Client: My target is a thioesterase from Rhodobacterales: MRTYVQTWHCDEMGHMNVRHYLGMFDDAAFVLIAMIGHVTDDTYGWADVQHTLRYLQETPRGTAIVVTSELVKLGGKSMTVLHRMTDAATGDVLAEAETVTVYFDLKARKAAPIPDHFREALQAL

The starting binder is a nanobody: QVQLVETGGGLVQPGGSLRLSCTASGFTFSEKPMTWYRQAPGKQRELVAVIAPGSGITNYTDSVRGRFTISRDNTKNMVYLQMNSLKPEDTAVYYCNVGGSNSWGQGTQVTVSS

Computed backbone of the complex, before any changes:
């Protein structure tokens, strides 16, 4: 997954503000969930329950970045994904996010078993 | 209510290019991921490309990666699919969609044939 650091991402020193790292990792999670075939509706969703973020290098304005997502663990009701942001030109790791996300019954307001078709799609990554 | 209108399909020779457009309404476009799907005759609808609402991070199914480019214009509520190096297996009706919803437009036919 590729994007560019825009002016509105940056602080007054021309580096990406830390709030936008999480925003980009959240976007990468949306993309992952779409790629496994999740249909957004009123009955089930995916809810992030934990983020662990590491900020390894400053990201200047105009940097081409790549975000990769790797399945670390697949539980009965949850998944753990490592998102990694790299500089597309140098390959340097700029930031990482390890995210724990649960499959969530929106009506019952609790975690639910991940359906088999999503489990299969996640394992095929 | 969600409305999606796809345009830009047509007949093209292998190796050719097309640009698809989708006009979206009935939801807060800037807050939603947008997707392109395609459906060939006798096959299930399959995901082609996705674009996130904020950063514009994209992903593609492997068969189109490097050939197709999804983009969006939040000021016009439009999503696009630039299709290059088209192959006969790209022949399908193409649909845009909001976040994998169950609301569909009529789609636009892409035919790649010599």
């Amino acid at each position: 997954m590729r994007t560019y650091v825009q002016t509105w991402h940056c602080d007054e020193m021309g580096h990406m503000n830390v709030r936008h790292y999480l925003g980009m990792f959240d976007d990468a999670a949306f993309v992952l969930i779409a790629m496994i075939g999740h249909v957004t509706d009123d009955t089930y969703g995916w809810a992030d329950v934990q983020h662990t973020l590491r900020y390894l290098q400053e990201t200047p304005r105009g940097t081409a970045i790549v975000v990769t997502s790797e399945l670390v663990k697949l539980g009965g009701k949850s998944m753990t994904v490592l998102h990694r942001m790299t500089d597309a030109a140098t390959g340097d790791v700029l930031a990482e996010a390890e995210t724990v996300t649960v499959y969530f019954d929106l009506k019952a307001r609790k975690a639910a078993p991940i359906p088999d078709h999503f489990r299969e799609a996640l394992q095929a990554l | 209510q969600v409305q999606l209108v796809e345009t830009g399909g047509g007949l093209v020779q292998p190796g050719g290019s097309l640009r698809l457009s989708c006009t979206a309404s009935g939801f807060t476009f800037s807050e939603k991921p947008m997707t392109w799907y395609r459906q060939a005759p006798g096959k299930q609808r399959e995901l082609v490309a996705v674009i996130a609402p904020g950063s514009g991070i994209t992903n593609y199914t492997d068969s189109v990666r490097g050939r197709f480019t999804i983009s969006r214009d939040n000021t016009k509520n439009m999503v696009y699919l630039q299709m290059n190096s088209l192959k006969p297996e790209d022949t399908a009706v193409y649909y845009c969609n909001v976040g994998g919803s169950n609301s569909w437009g009529q789609g636009t036919q892409v035919t790649v044939s010599s």

How does it sit?

Consultant: All structures and outcomes here are computed predictions, not assay results. Numbering runs sequentially along each chain, without an antibody scheme.

The binder's CDR2 lies across a target helix. Its Val50 rests against target Val31, Ala34 and Met35, Ala52 against Asp27, and Asn59 against Met1, Val31 and Met35. Binder Ser55 hydrogen-bonds to target Thr3 and Asp27, while Ile57 reaches Met1, Thr3, Met24 and Val67. Framework Leu47 also touches target Met35.

Client: Are Gly54→Arg, Ile57→Met and Asn102→Ser tolerated together without loss of affinity?

Consultant: Yes, and predicted affinity even improves. In CDR2, flexible Met57 keeps isoleucine's contacts and adds target Ala28. Arg54 and CDR3's Ser102 only graze the target, while binder Gly100 gains a backbone hydrogen bond to target Thr40. No mutation can be credited alone, but all enter the parent sequence, our best design so far.

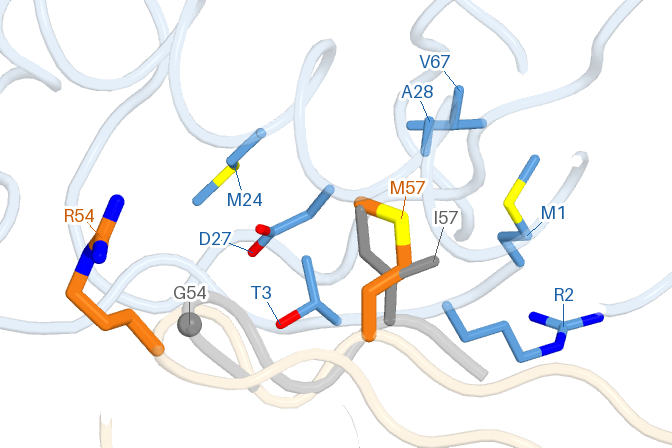
Ile57→Met and Gly54→Arg with target Met24, Asp27 and Ala28; old side chains are gray, new ones orange and target residues blue. The close-ups each come from a single predicted structure, whose polar contacts are dashed; some don't hold up in repeat predictions, and the text doesn't count them.

Client: Tell me whether Ser55→Gly with Gly100→Trp leaves binding better or worse.

Consultant: Far worse, by prediction, and no reliable pose emerges. Glycine lacks the hydroxyl that bonds to target Asp27, and tryptophan may crowd the area near target Thr40. Either could be responsible.

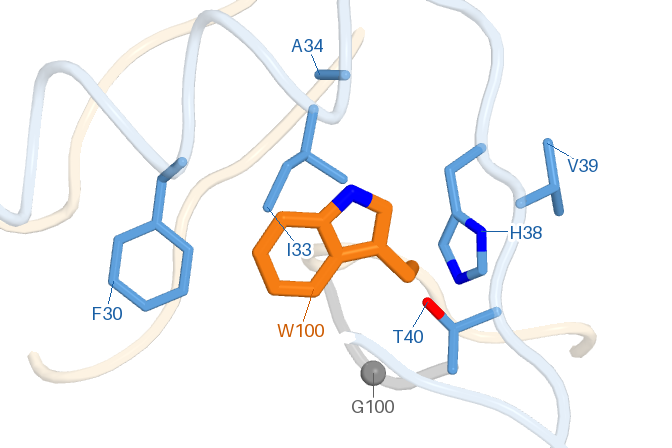
Gly100→Trp with target Phe30, Ile33, Ala34 and Thr40.

Client: What is the expected outcome of Thr58→Ser with Gly100→Leu?

Consultant: Likely improved over the parent sequence. In CDR3, Leu100 settles against target Phe30, Ile33, Ala34 and His38, with a backbone hydrogen bond to Thr40. CDR2 position 58 loses its backbone bond to target Arg2, and binder Val50 leaves target Met35. Covering a largely hydrophobic patch plausibly outweighs those losses, though leucine is not tested alone. Both mutations carry forward.

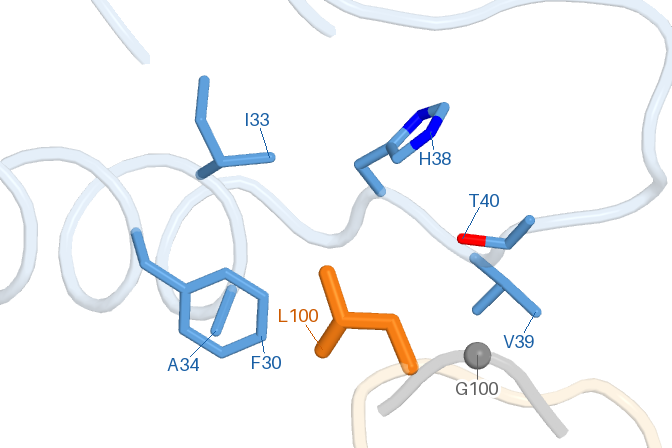
Gly100→Leu with target Phe30, Ile33, Ala34 and His38, the old binder laid onto the new pose.

Client: We are choosing designs to keep, so should Ser58→Asp bind worse?

Consultant: No, it is predicted to bind about the same. Both residues only brush target Met1 and Arg2, and no salt bridge appears. Ser58 stays.

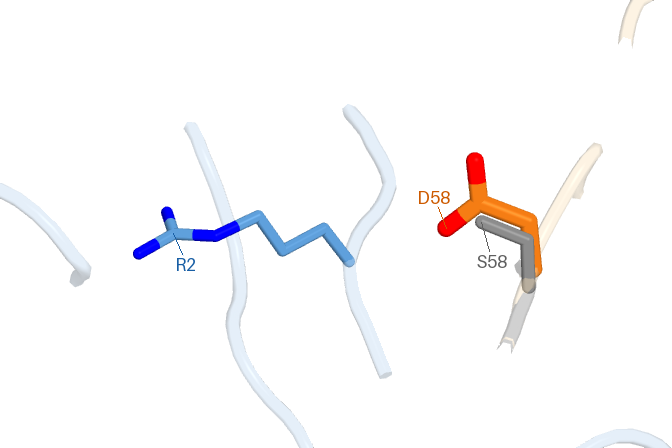
Ser58→Asp beside target Arg2.

Client: After Met57→Val, Asn59→Ser and Ser102→Leu, does the binder hold on more or less avidly?

Consultant: Much less avidly, the prediction suggests, with no trustworthy pose. Shorter side chains could lose Met57's reach to target Met24 and Val67, and Asn59's to Val31 and Met35. Leu102 replaces a marginal contact, and its share of the loss is unknown.

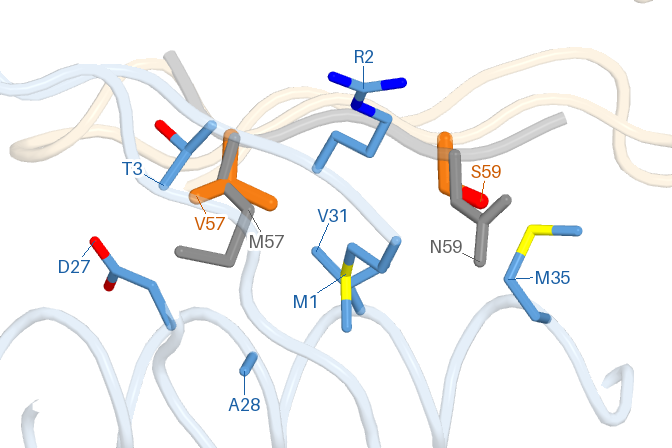
Met57→Val and Asn59→Ser with target Asp27, Ala28, Val31 and Met35.

Client: Is Ser55→Asp tolerated?

Consultant: No, predicted affinity falls sharply, and the binder cannot be placed confidently. Serine can donate a hydrogen bond to target Asp27. Aspartate normally cannot, and would probably bring two negative charges together.

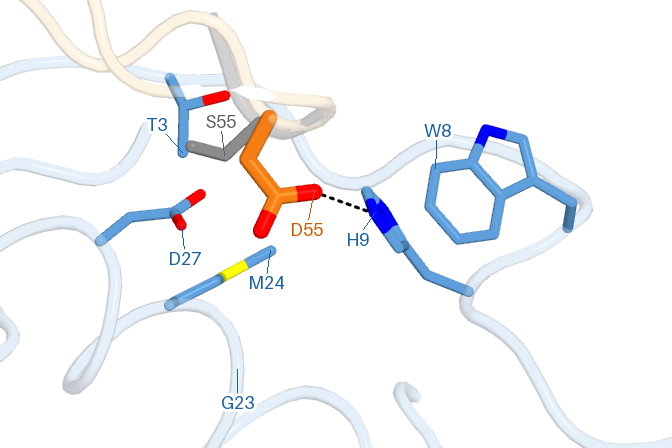
Ser55→Asp with target Thr3 and Asp27.

Client: Does Ser55→Pro leave binding better or worse?

Consultant: Far worse in the model. Proline has neither a hydroxyl nor a backbone NH; the bonds to target Thr3 and Asp27 vanish, and binder Met57 leaves target Ala28. New contacts from binder Tyr37 and Ser102, to target Val39 and Asp41 respectively, apparently cannot compensate.

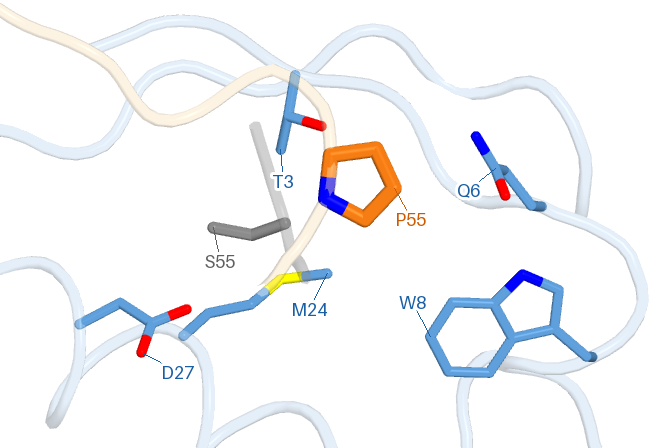
Ser55→Pro with target Thr3, Met24 and Asp27.

Client: Report the expected outcome of Pro33→Phe.

Consultant: Likely improved. In CDR1, proline touches target Phe30, whereas phenylalanine lies against both Phe30 and Asp27. The larger ring probably covers the helix better, although binder Ser55 loses its backbone bond to target Thr3. Phe33 joins the parent sequence.

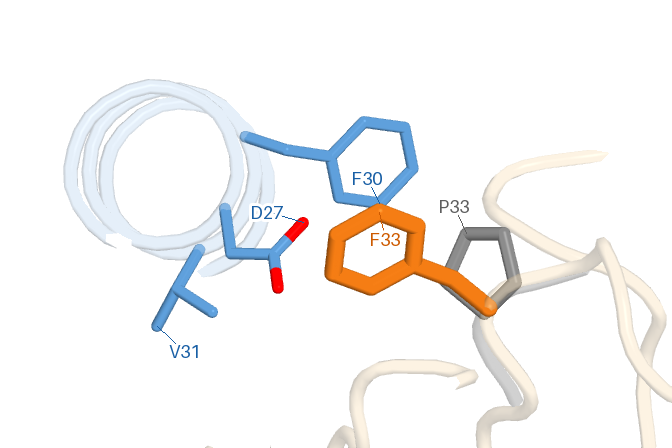
Pro33→Phe with target Asp27, Phe30 and Val31.

Client: Should the Asn59→Phe candidate bind worse than the parent sequence?

Consultant: Yes, it is expected to bind worse. The ring still meets target Val31 and Met35, but the pose shifts. Binder Met57 loses target Asp27 and Ala28, Val50 trades target Ala34 for Phe30, and Ser58 regains the backbone bond to target Arg2. The added bulk seems to displace its neighbors, so Asn59 stays.

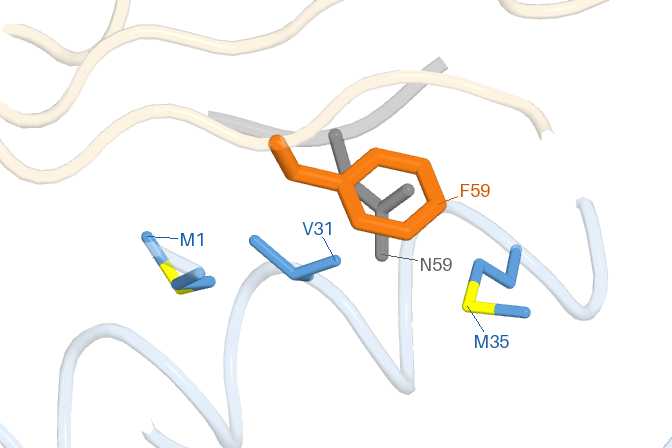
Asn59→Phe with target Met1, Val31 and Met35.

Client: With Ser55→Lys and Asn59→Leu, is binding more or less avid?

Consultant: Far less avid, as modelled. Lys55 makes no lasting contact, so the hydrogen bond to target Asp27 goes, and Leu59 keeps target Val31 but loses Met35. The pose moves, pulling binder Val50, Ala52 and Met57 off some of their helix contacts. Even a new salt bridge from binder Arg54 to target Asp27 does not rescue it.

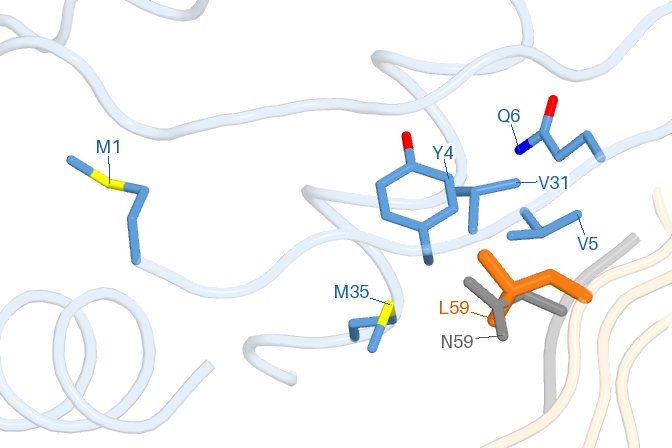
Asn59→Leu with target Val31 and Met35.

Client: Is Met57→Tyr tolerated without loss of affinity?

Consultant: No, the predicted loss is large. Tyrosine keeps target Asp27, Ala28, Val31 and Val67 and adds Met1, but gives up Thr3 and Met24. A rigid ring may fit this recess less well than methionine's pliable chain.

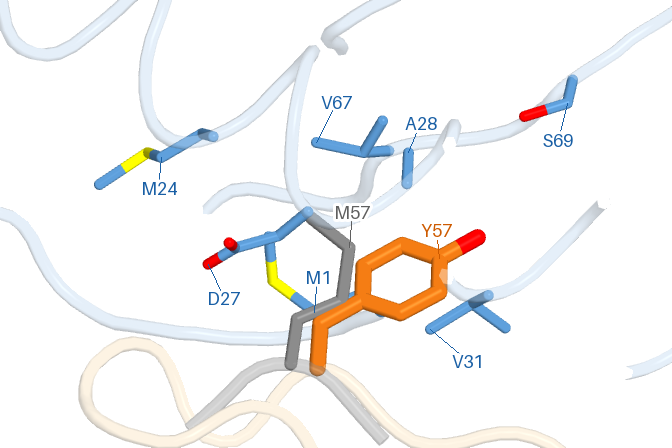
Met57→Tyr with target Met1, Met24, Ala28 and Val67.

Client: Are Phe33→Tyr, Val50→Phe and Gly56→Leu together better or worse for binding?

Consultant: Much worse, according to the prediction. Tyr33 keeps its packing and adds a hydrogen bond to target Asp27. Phe50 exchanges target Ala34 for Phe30, Leu56 merely skims target Thr3, and binder Asn59 loses target Met35. Crowding at position 50 is possible, but the cause is not isolated.

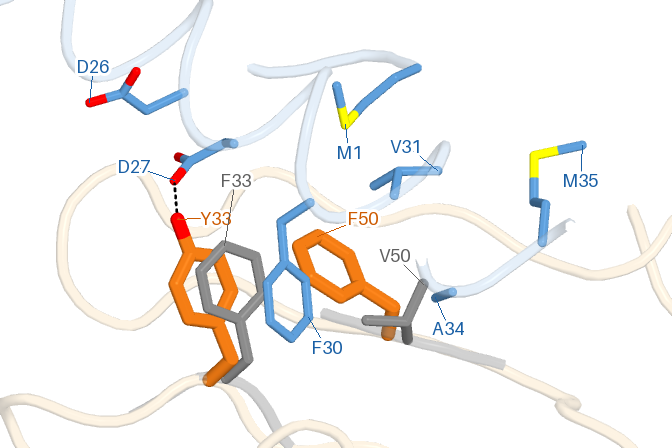
Val50→Phe and Phe33→Tyr with target Asp27, Phe30, Val31 and Ala34.

Client: What outcome do you expect from Leu100→Phe?

Consultant: Likely severely impaired. The ring touches the same target patch as leucine, plus Thr40, but the backbone hydrogen bond to Thr40 disappears. I infer that the larger side chain pushes the loop out of bonding position.

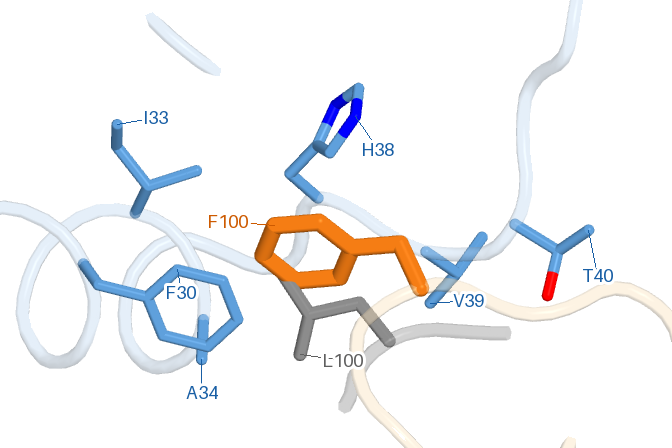
Leu100→Phe with target Phe30, Ile33, His38 and Thr40.

Client: Should Gly56→Asp bind worse?

Consultant: Yes, predicted binding is weaker. Glycine has no stable target contact, and aspartate only grazes target Arg2 and Thr3. Binder Arg54 gains target Trp8 and Ser55 regains its bond to target Thr3, so contacts do not explain the decline. Perhaps this CDR2 loop needs glycine's backbone freedom.

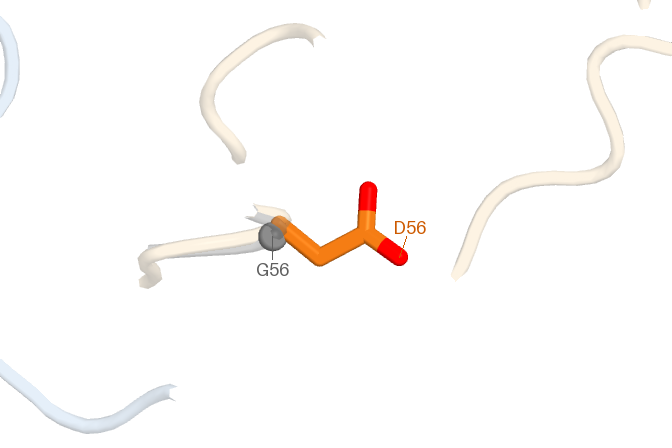
Gly56→Asp, with no target residue close enough to be drawn.

Client: After Val50→Phe, Ser58→Gln and Leu100→Thr, is binding more or less avid?

Consultant: Far less avid, the model suggests, and it finds no dependable pose. Phe50 may crowd target Val31 and Ala34, while small, polar Thr100 would cover less of leucine's patch. Gln58 replaces a faint contact with target Thr3. Their effects cannot be separated.

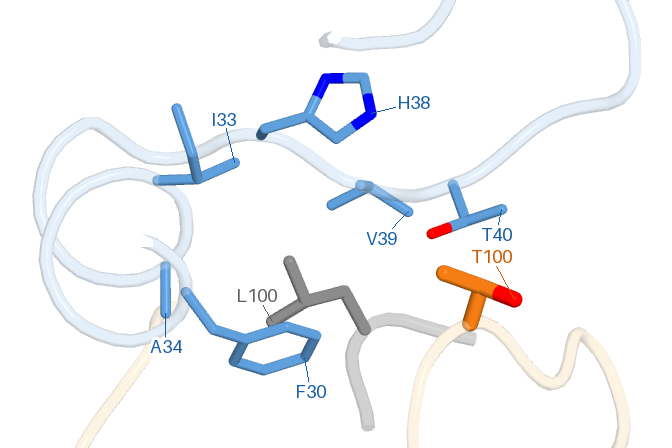
Leu100→Thr with target Phe30, Ile33 and Ala34, the variant laid onto the earlier design's pose.

Client: Are Val50→Trp and Leu100→Lys tolerated?

Consultant: No, predicted affinity drops steeply, again without a credible pose. Tryptophan is much bulkier than the valine lying against target Val31 and Ala34, and lysine would bring charge to the hydrophobic surface around target Phe30 and Ile33. Either might disrupt the fit.

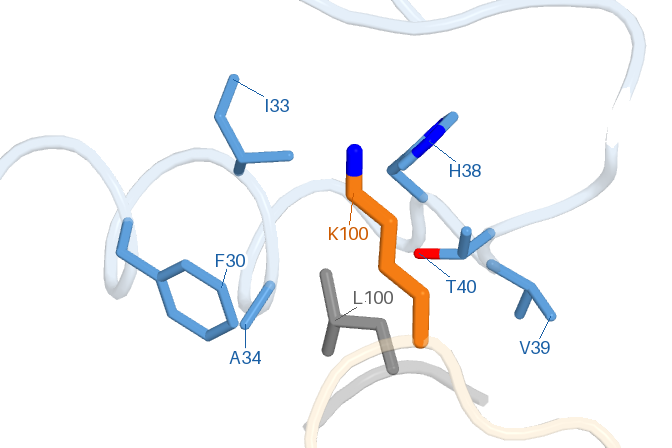
Leu100→Lys with target Phe30, Ile33 and Ala34, the variant laid onto the earlier design's pose.

Client: Which design comes out best overall?

Consultant: The one carrying Pro33→Phe, Gly54→Arg, Ile57→Met, Thr58→Ser, Gly100→Leu and Asn102→Ser. It is predicted to bind far better than the start, with a confidently modelled interface: QVQLVETGGGLVQPGGSLRLSCTASGFTFSEKFMTWYRQAPGKQRELVAVIAPRSGMSNYTDSVRGRFTISRDNTKNMVYLQMNSLKPEDTAVYYCNVGLSSSWGQGTQVTVSS

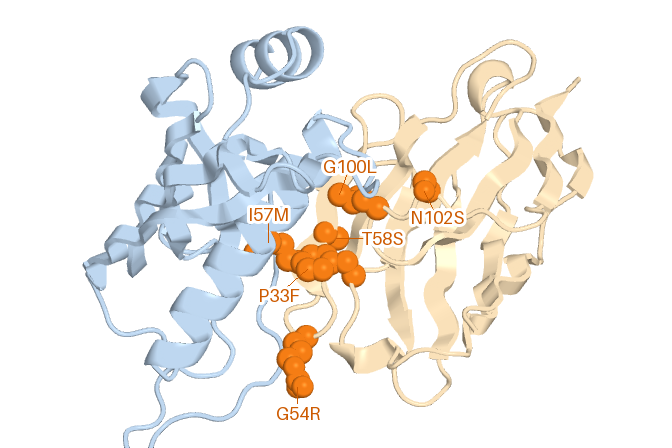
The whole final complex, target pale blue and binder pale orange, with side chains that differ from the start as orange spheres.

Client: What does this target want from a binder?

Consultant: The predictions favor close-fitting, mostly hydrophobic coverage of the target helix running through Asp27 to Met35. On the binder, that means aromatic Phe33 against target Asp27 and Phe30, flexible Met57 reaching target Met24, Ala28 and Val67, and aliphatic Leu100 covering target Phe30, Ile33, Ala34 and His38 while bonding through its backbone to Thr40. Binder Ser55 supplies a small hydrogen-bond donor for target Asp27, and compact Val50 and Asn59, with Leu47 and Ala52, complete the surface.

Binder position 58 accepts serine or aspartate. The predictions argue against replacing Ser55 or Gly56, and against aromatic rings at 57, 59 or 100. Bulk at 50 and polar or charged side chains at 100 also look unfavorable, though that evidence comes only from combined mutations.